# Fitting a minibinder to an archaeal ribonuclease H

The binder covers a patch of archaeal ribonuclease H where a beta strand runs beside a helix. Aromatic and aliphatic side chains make up much of this surface, with lysine and arginine among them. The binder is a 64-residue minibinder with three helices. All structures and binding outcomes here are model predictions, and none has been measured.

Target sequence: MWETEVYVDGGCRGNPGPMRIAVTVPATNFKIIKELGNGTNNKAEYLAIIYGLIYVKRLRPKEKVFIYSDSNLVVNQLNGYYKVKSDSIKQLHQKATKLLQELPNVTVVHIPRESNPAGFMLE

Starting binder sequence: QEELQEEFFLRVVSEALKDRDISEKDLEIVRKAFREYVRESPKASEEELAQFLRDYIALYLEEV

Predicted starting complex, target first:
Amino acid sequence: MWETEVYVDGGCRGNPGPMRIAVTVPATNFKIIKELGNGTNNKAEYLAIIYGLIYVKRLRPKEKVFIYSDSNLVVNQLNGYYKVKSDSIKQLHQKATKLLQELPNVTVVHIPRESNPAGFMLE
Amino acid sequence: QEELQEEFFLRVVSEALKDRDISEKDLEIVRKAFREYVRESPKASEEELAQFLRDYIALYLEEV
């Protein structure tokens, strides 16, 4: 089965502070960095996954897609292992969950930070 | 060559934007990303180049 690998990372300068997200697909050389308004590190990580999901939705993939994030918290919240208690995060969690439901070929997977090329784009 | 690449860039960007506007600062960001994509993908077809721009612009302008 063919697989597509999408790497995402989000962060902000300060916490709270200006957020950025990165999405990269090394196999096709797709790369984007997007500056967002003020937020938190966890908000930025959610937004990175959401932008990754929006990108994948545009691809209309027939194959399995992995979205890789180095945020253990966010990945476990999206996979149902951790509860989401923050009201500000609940809206982003609901958005990401809805997108995942629309994309049955997509799985969000946790990876170590040192293995995430999207993180290096933000350094 | 560079003029032809720039003409292609502007045409595809204009088509992708449709009725939406983009600032000159943001357009330069997209142009730099496109030039990097071209350098990294020397065998990319015109359709692949156009698809890169359409996807980049769509994602760049998306509000969440």

At the start, the binder's second helix meets N29 and K31 on the target strand. Its third helix and tail lie across target F30, I32, Y51, I54 and Y55. Each variant is made from the best design so far, called the parent sequence, and compared with it.

## Variant 1

The mutation is A to D at position 16, in the first helix, where alanine has no steady contact with the target. It is expected to hurt badly. Aspartate finds no steady partner either, and the binder adopts a different pose. Direct contacts do not explain the loss.

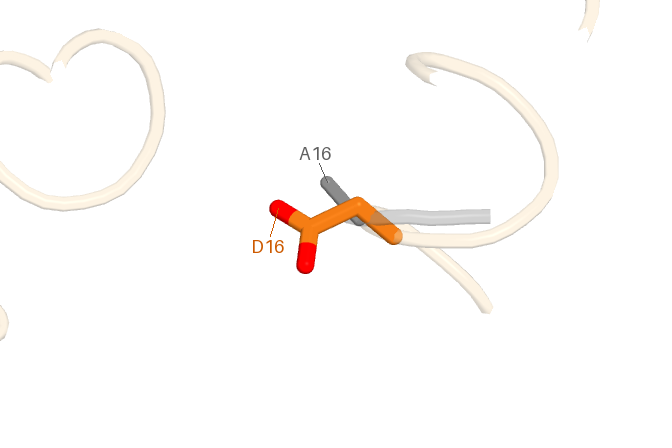
A to D at position 16, with the old binder overlaid on the new pose, the old side chain gray and the new one orange; target residues, blue in close-ups, are too distant to appear. Only one of the repeated predictions is pictured each time, with dashes for its possible hydrogen bonds; only those that persist from model to model count as bonds in the text.

## Variant 2

This variant combines Y to F at position 37, S to F at position 41 and R to M at position 54. Binder Y37 rests against target N29, S41 hydrogen-bonds to the same asparagine, and R54 grazes target R58. The set is expected to hurt severely, and no reliable pose emerges. Removing two hydroxyls near target N29 may contribute, though no mutation is isolated.

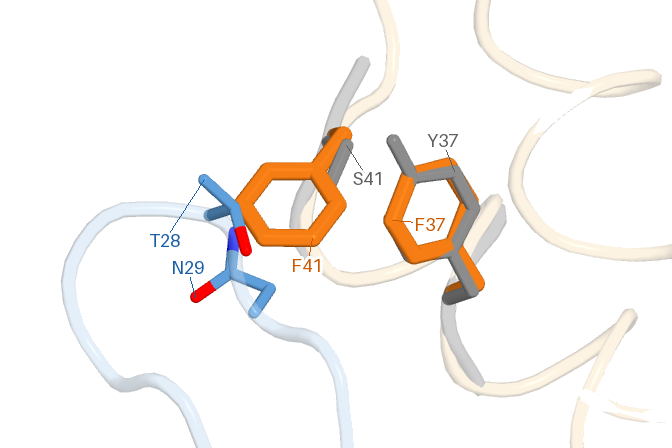
Phenylalanines at binder positions 37 and 41, overlaid on the parent pose beside target T28 and N29.

## Variant 3

The mutations are Y to Q at position 37, D to L at position 55 and L to S at position 59. Binder Y37 touches target N29. In the third helix, D55 lies against target Y55 and forms a salt bridge with R58, while binder L59 nestles among target F30, I32, Y51, I54 and Y55.

Together they are expected to hurt greatly. The pose shifts, with binder Q37 hydrogen-bonding to the target T28 backbone and L55 meeting target F30, Y55, R58 and L59. Binder S59 only brushes the hydrophobic patch, so the loss of leucine there plausibly outweighs the new contacts.

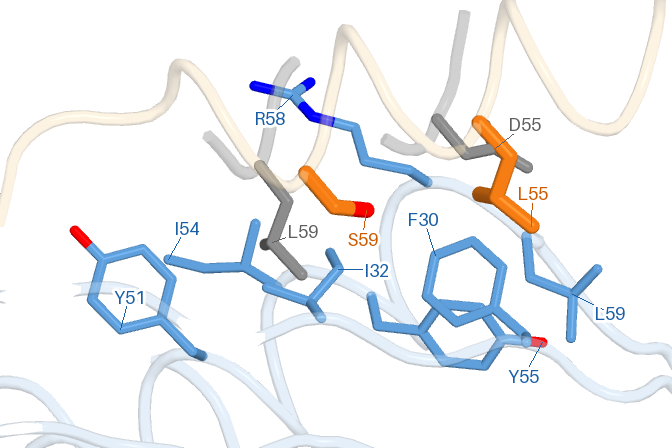
D to L at position 55 and L to S at position 59, with target F30, I32, Y55 and R58.

## Variant 4

E to Y at position 62 alters the tail, where glutamate leans on target Y51 and I54 and makes backbone hydrogen bonds to target K34 and Y51. This is expected to hurt substantially. Tyrosine keeps all those contacts, so they leave the result unexplained.

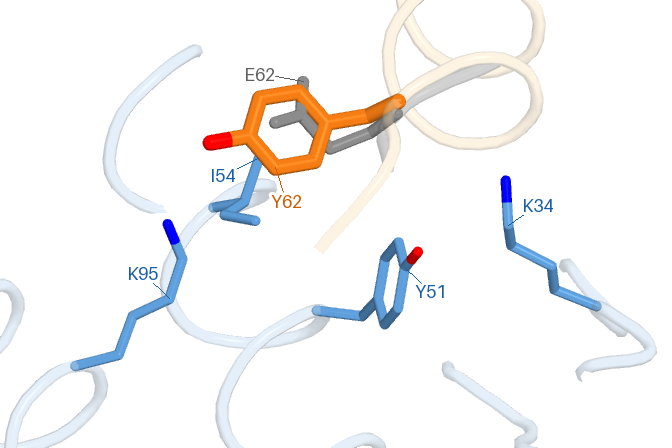
E to Y at position 62, with target K34, Y51, I54 and K95.

## Variant 5

Here Y to D at position 37 joins Y to T at position 56 and L to I at position 59. Binder Y37 meets target N29, Y56 covers target F30 and I32, and L59 occupies the central hydrophobic patch. The combination is expected to hurt badly, and the binder cannot be placed with confidence. Lost aromatic surface may be responsible, as may two beta-branched residues, which tend to suit helices poorly.

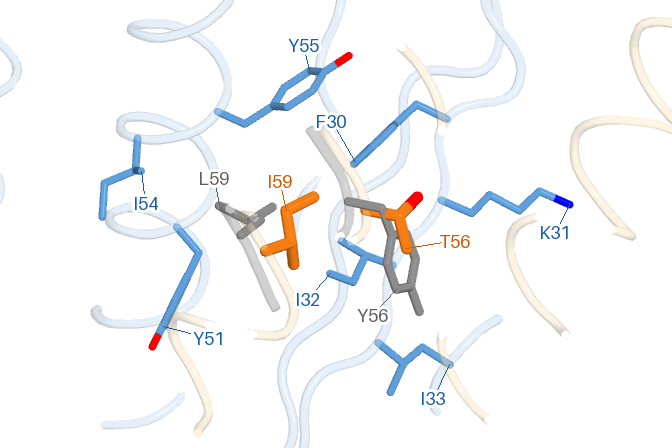
Y to T at position 56 and L to I at position 59, overlaid on the parent pose near target F30, I32 and Y55.

## Variant 6

E to G at position 62 removes the side chain that lies against target Y51 and I54. The mutation is expected to hurt sharply, leaving no dependable pose. Glycine's flexibility may loosen the backbone that hydrogen-bonds to target K34 and Y51.

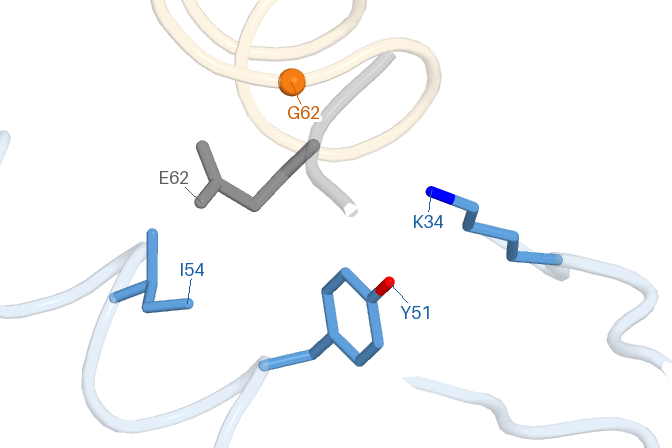
E to G at position 62, overlaid on the parent pose with target K34, Y51 and I54.

## Variant 7

Three acidic residues change: E to A at position 36, D to E at position 55 and E to D at position 62. Binder E36 pairs with target K31, D55 pairs with target R58, and E62 rests on target Y51 and I54.

The changes are expected to hurt considerably. Binder A36 has no steady contact, and E55 touches target Y55 and L59. Binder D62 takes over the salt bridge to target R58 and keeps the backbone bonds but loses the packing. Perhaps the new charge pair cannot replace what is lost.

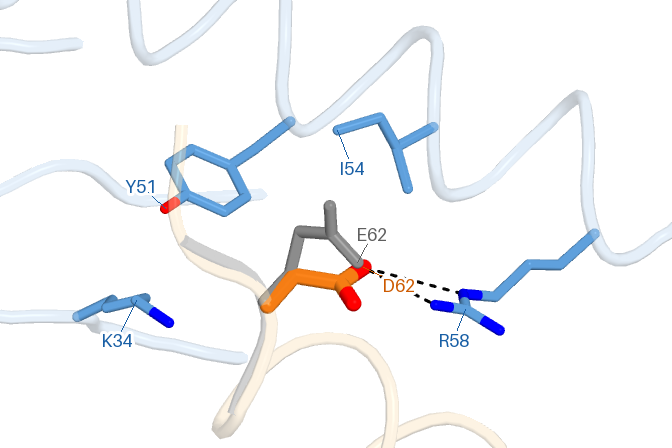
E to D at position 62, with target K34, Y51, I54 and R58.

## Variant 8

The third helix receives F to I at position 52, L to I at position 59 and Y to F at position 60. Binder F52 contacts target F30, L59 fills the central patch, and Y60 touches target I32 and makes a backbone bond to K34. These mutations are expected to hurt severely. No trustworthy pose results, which suggests that this face needs particular shapes as well as hydrophobicity.

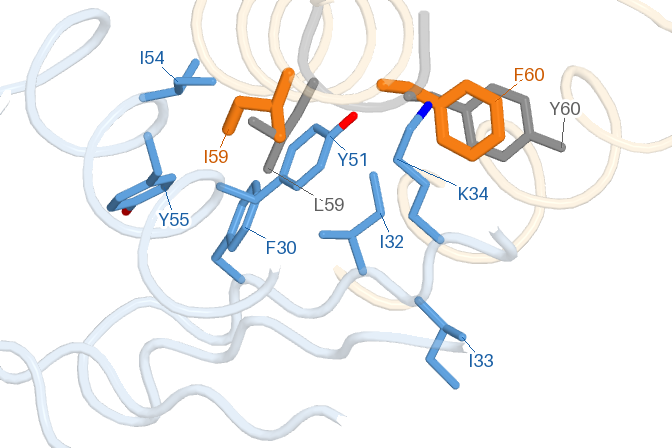
L to I at position 59 and Y to F at position 60, with target F30, I32, K34 and Y55.

## Variant 9

This variant carries E to H at position 40, L to V at position 59 and E to V at position 62. Binder E40 contacts target N29 and pairs with K31, while binder L59 and E62 share target Y51 and I54.

The set is expected to make little difference, and the parent sequence stays. The backbone bonds at positions 40 and 62 survive, and V59 still reaches target I32, I54 and Y55. New packing of binder Y60 on target K34 and binder V64 on target K95 may offset the lost salt bridge and valine's shorter reach.

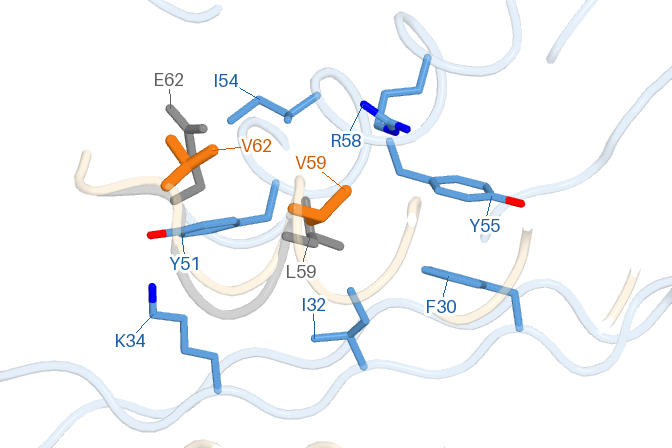
Valines at binder positions 59 and 62, with target I32, K34, Y51, I54 and Y55.

## Variant 10

V to F at position 64 enlarges the terminal residue, which sits against target L47, I50 and Y51. It is expected to hurt. The pose changes, and phenylalanine lands on target I32, Y51, I54 and Y55. The ring may be too large for valine's site and compete for the patch used by binder L59.

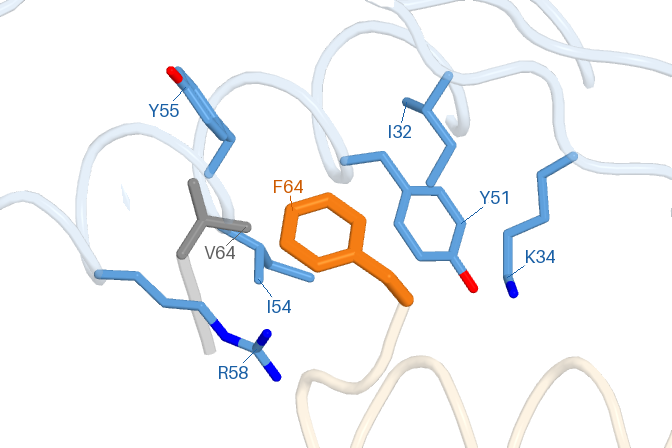
V to F at position 64, with the old binder overlaid on the new pose near target I32, Y51, I54 and Y55.

## Variant 11

D to G at position 55 removes the side chain that touches target Y55 and pairs with R58. This is expected to help, and the variant becomes the parent sequence.

Glycine only skims target F30, Y55 and L59. Elsewhere, binder L59 now reaches target V23, and binder Y37 hydrogen-bonds to the target T28 backbone. In exchange, binder E36 loses its salt bridge, E40 loses its backbone bond, and R20 approaches the like charge of target R58. Taking a carboxylate away from a largely hydrophobic spot may let the helix settle closer.

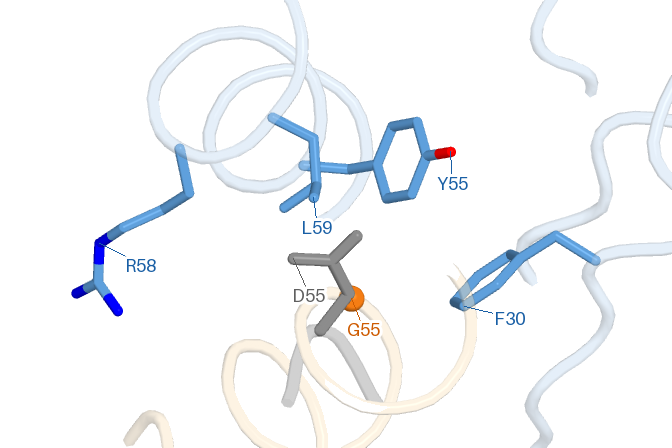
D to G at position 55, with target F30, Y55, R58 and L59.

## Variant 12

The mutations are Y to K at position 56, Y to D at position 60 and E to V at position 62. Binder Y56 rests on target I32, and Y60 makes a backbone bond to target K34. Binder E62 now adds a salt bridge with target R58 to its earlier contacts. The trio is expected to hurt greatly and gives no reliable pose. Replacing two aromatics with charges beside a hydrophobic surface is a likely cause.

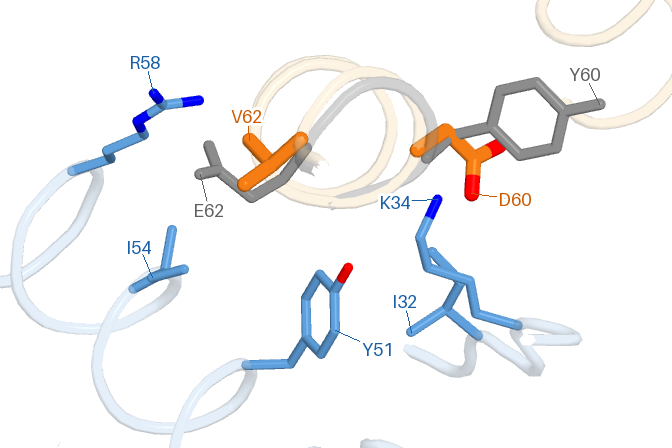
Y to D at position 60 and E to V at position 62, with target I32, K34, Y51 and R58.

## Variant 13

E to A at position 62 shortens the side chain that touches target Y51 and I54 and pairs with R58. It is expected neither to help nor to hurt appreciably, so the parent sequence is retained. Alanine keeps both backbone bonds and the packing on target Y51. The glutamate's charge appears dispensable in this background.

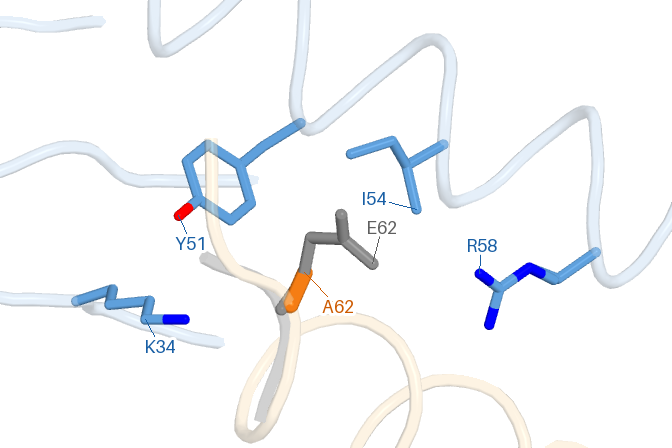
E to A at position 62, with target K34, Y51, I54 and R58.

## Variant 14

In the third helix, A to Q at position 58 replaces a methyl group lying against target R58. The mutation is expected to hurt badly. The binder's placement becomes uncertain, possibly because a longer polar side chain fits poorly so near the target helix.

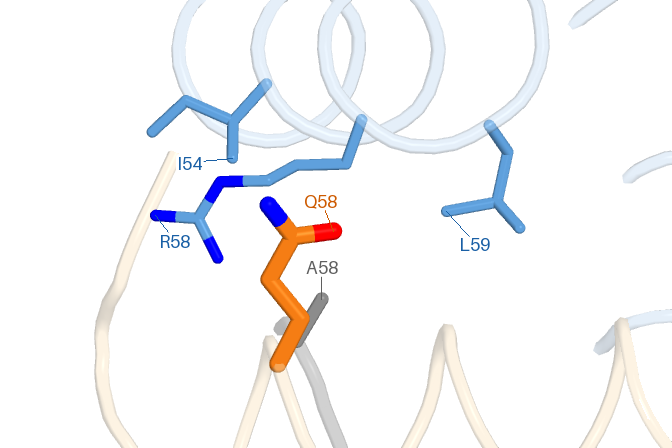
A to Q at position 58, overlaid on the parent pose with target I54, R58 and L59.

## Variant 15

This variant brings together A to D at position 16, Q to R at position 51 and E to A at position 62. Binder A16 has no steady contact, Q51 grazes target L59, and E62 contacts target K34, Y51, I54 and R58.

The combination is expected to help, and all three mutations enter the parent sequence. Binder D16 forms a salt bridge with target R58, and binder R51 forms one with target E3. Binder A62 keeps the backbone bond to target K34 and the packing on Y51. Binder Y56 regains target F30, while R54 replaces R20 as the binder arginine close to target R58.

The new charge pairs may explain the gain, though neither is tested alone. The contrast with variant 1 suggests that context matters: with binder D55 and E62 gone, target R58 may be free to pair with D16.

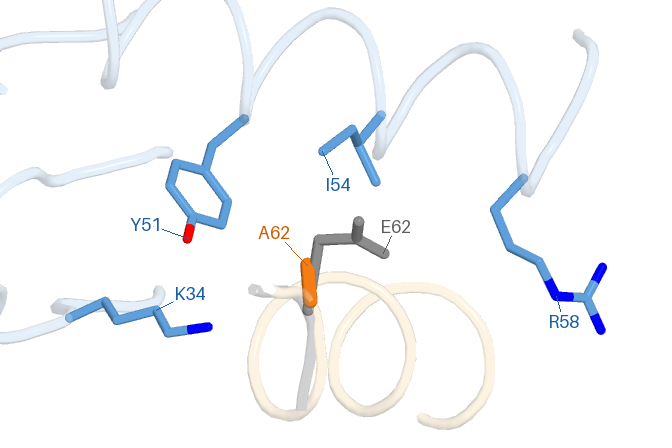
E to A at position 62, beside target K34, Y51, I54 and R58.

## Variant 16

E to H at position 40 comes with R to Y at position 51 and A to Q at position 58. Binder E40 bonds to target N29 and K31, R51 pairs with target E3, and A58 touches target R58.

These are expected to hurt heavily. Binder H40 only brushes target N29. The new tyrosine lies against target L59 and R60 and hydrogen-bonds to the latter, while binder Q58 meets target I54 and R58. Two lost salt bridges may contribute, as may the glutamine, already unfavorable alone in variant 14.

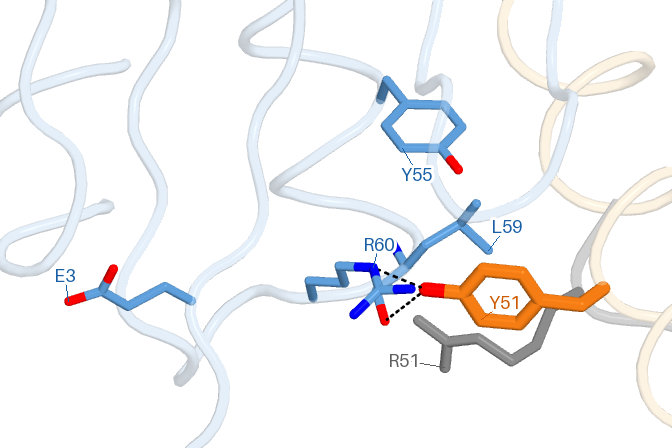
R to Y at position 51, with target E3, Y55, L59 and R60.

## Variant 17

A to N at position 58 puts an amide where alanine meets target R58. The change is expected to hurt. Asparagine keeps that contact and hydrogen-bonds to the target I54 backbone, but binder R51 loses target E3 and sits near the positive target R60. The larger residue may nudge the helix enough to spoil that charge pair.

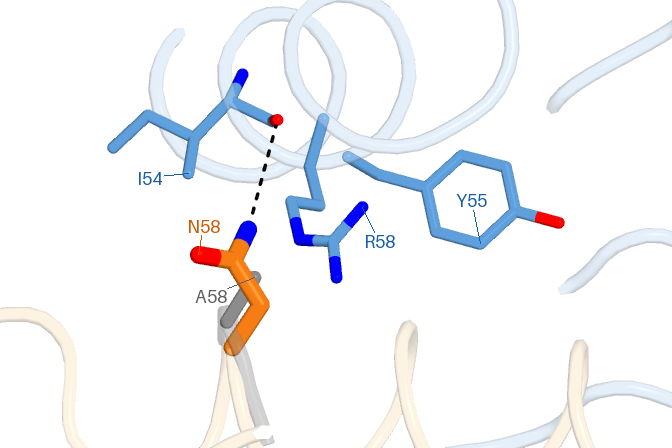
A to N at position 58, with target I54, Y55 and R58.

## The resulting design

The best design is variant 15, which has a confidently modelled interface and is predicted to bind better than the start. It carries A to D at position 16, Q to R at position 51, D to G at position 55 and E to A at position 62.

Final binder sequence: QEELQEEFFLRVVSEDLKDRDISEKDLEIVRKAFREYVRESPKASEEELARFLRGYIALYLAEV

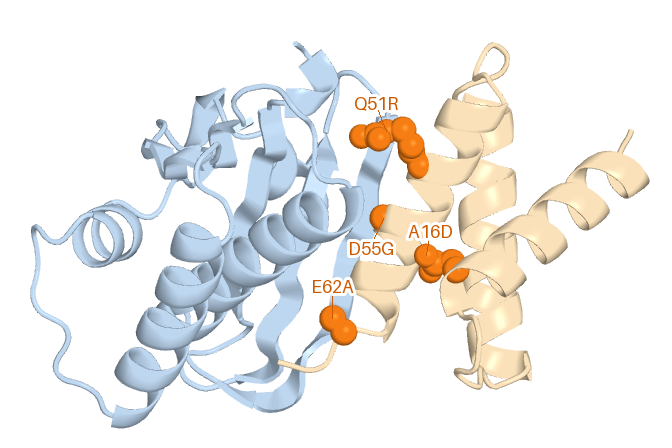
The whole final complex, with the target pale blue, the binder pale orange and side chains that differ from the start as orange spheres.

## What this target wants from a binder

The predictions favor a hydrophobic third helix, with binder L59 reaching between the target's strand and helix, and aromatic F52 and Y56 covering target F30 and I32. Binder Y37, E40 and S41 supply polar contacts around target T28, N29 and K31, while the backbone near the tail hydrogen-bonds to target K34.

Small residues are favored around that core: glycine over aspartate at binder position 55, alanine over either amide at 58, and valine over phenylalanine at 64. Position 62 accepts glutamate or alanine, but fares poorly with glycine or tyrosine. Aspartate at 16 and arginine at 51 can pair with target R58 and E3, though they are seen to be favorable only together, alongside binder G55 and A62.

The predictions also discourage small polar or charged residues at binder positions 56, 59 and 60, with the caution that this evidence comes from combined mutations.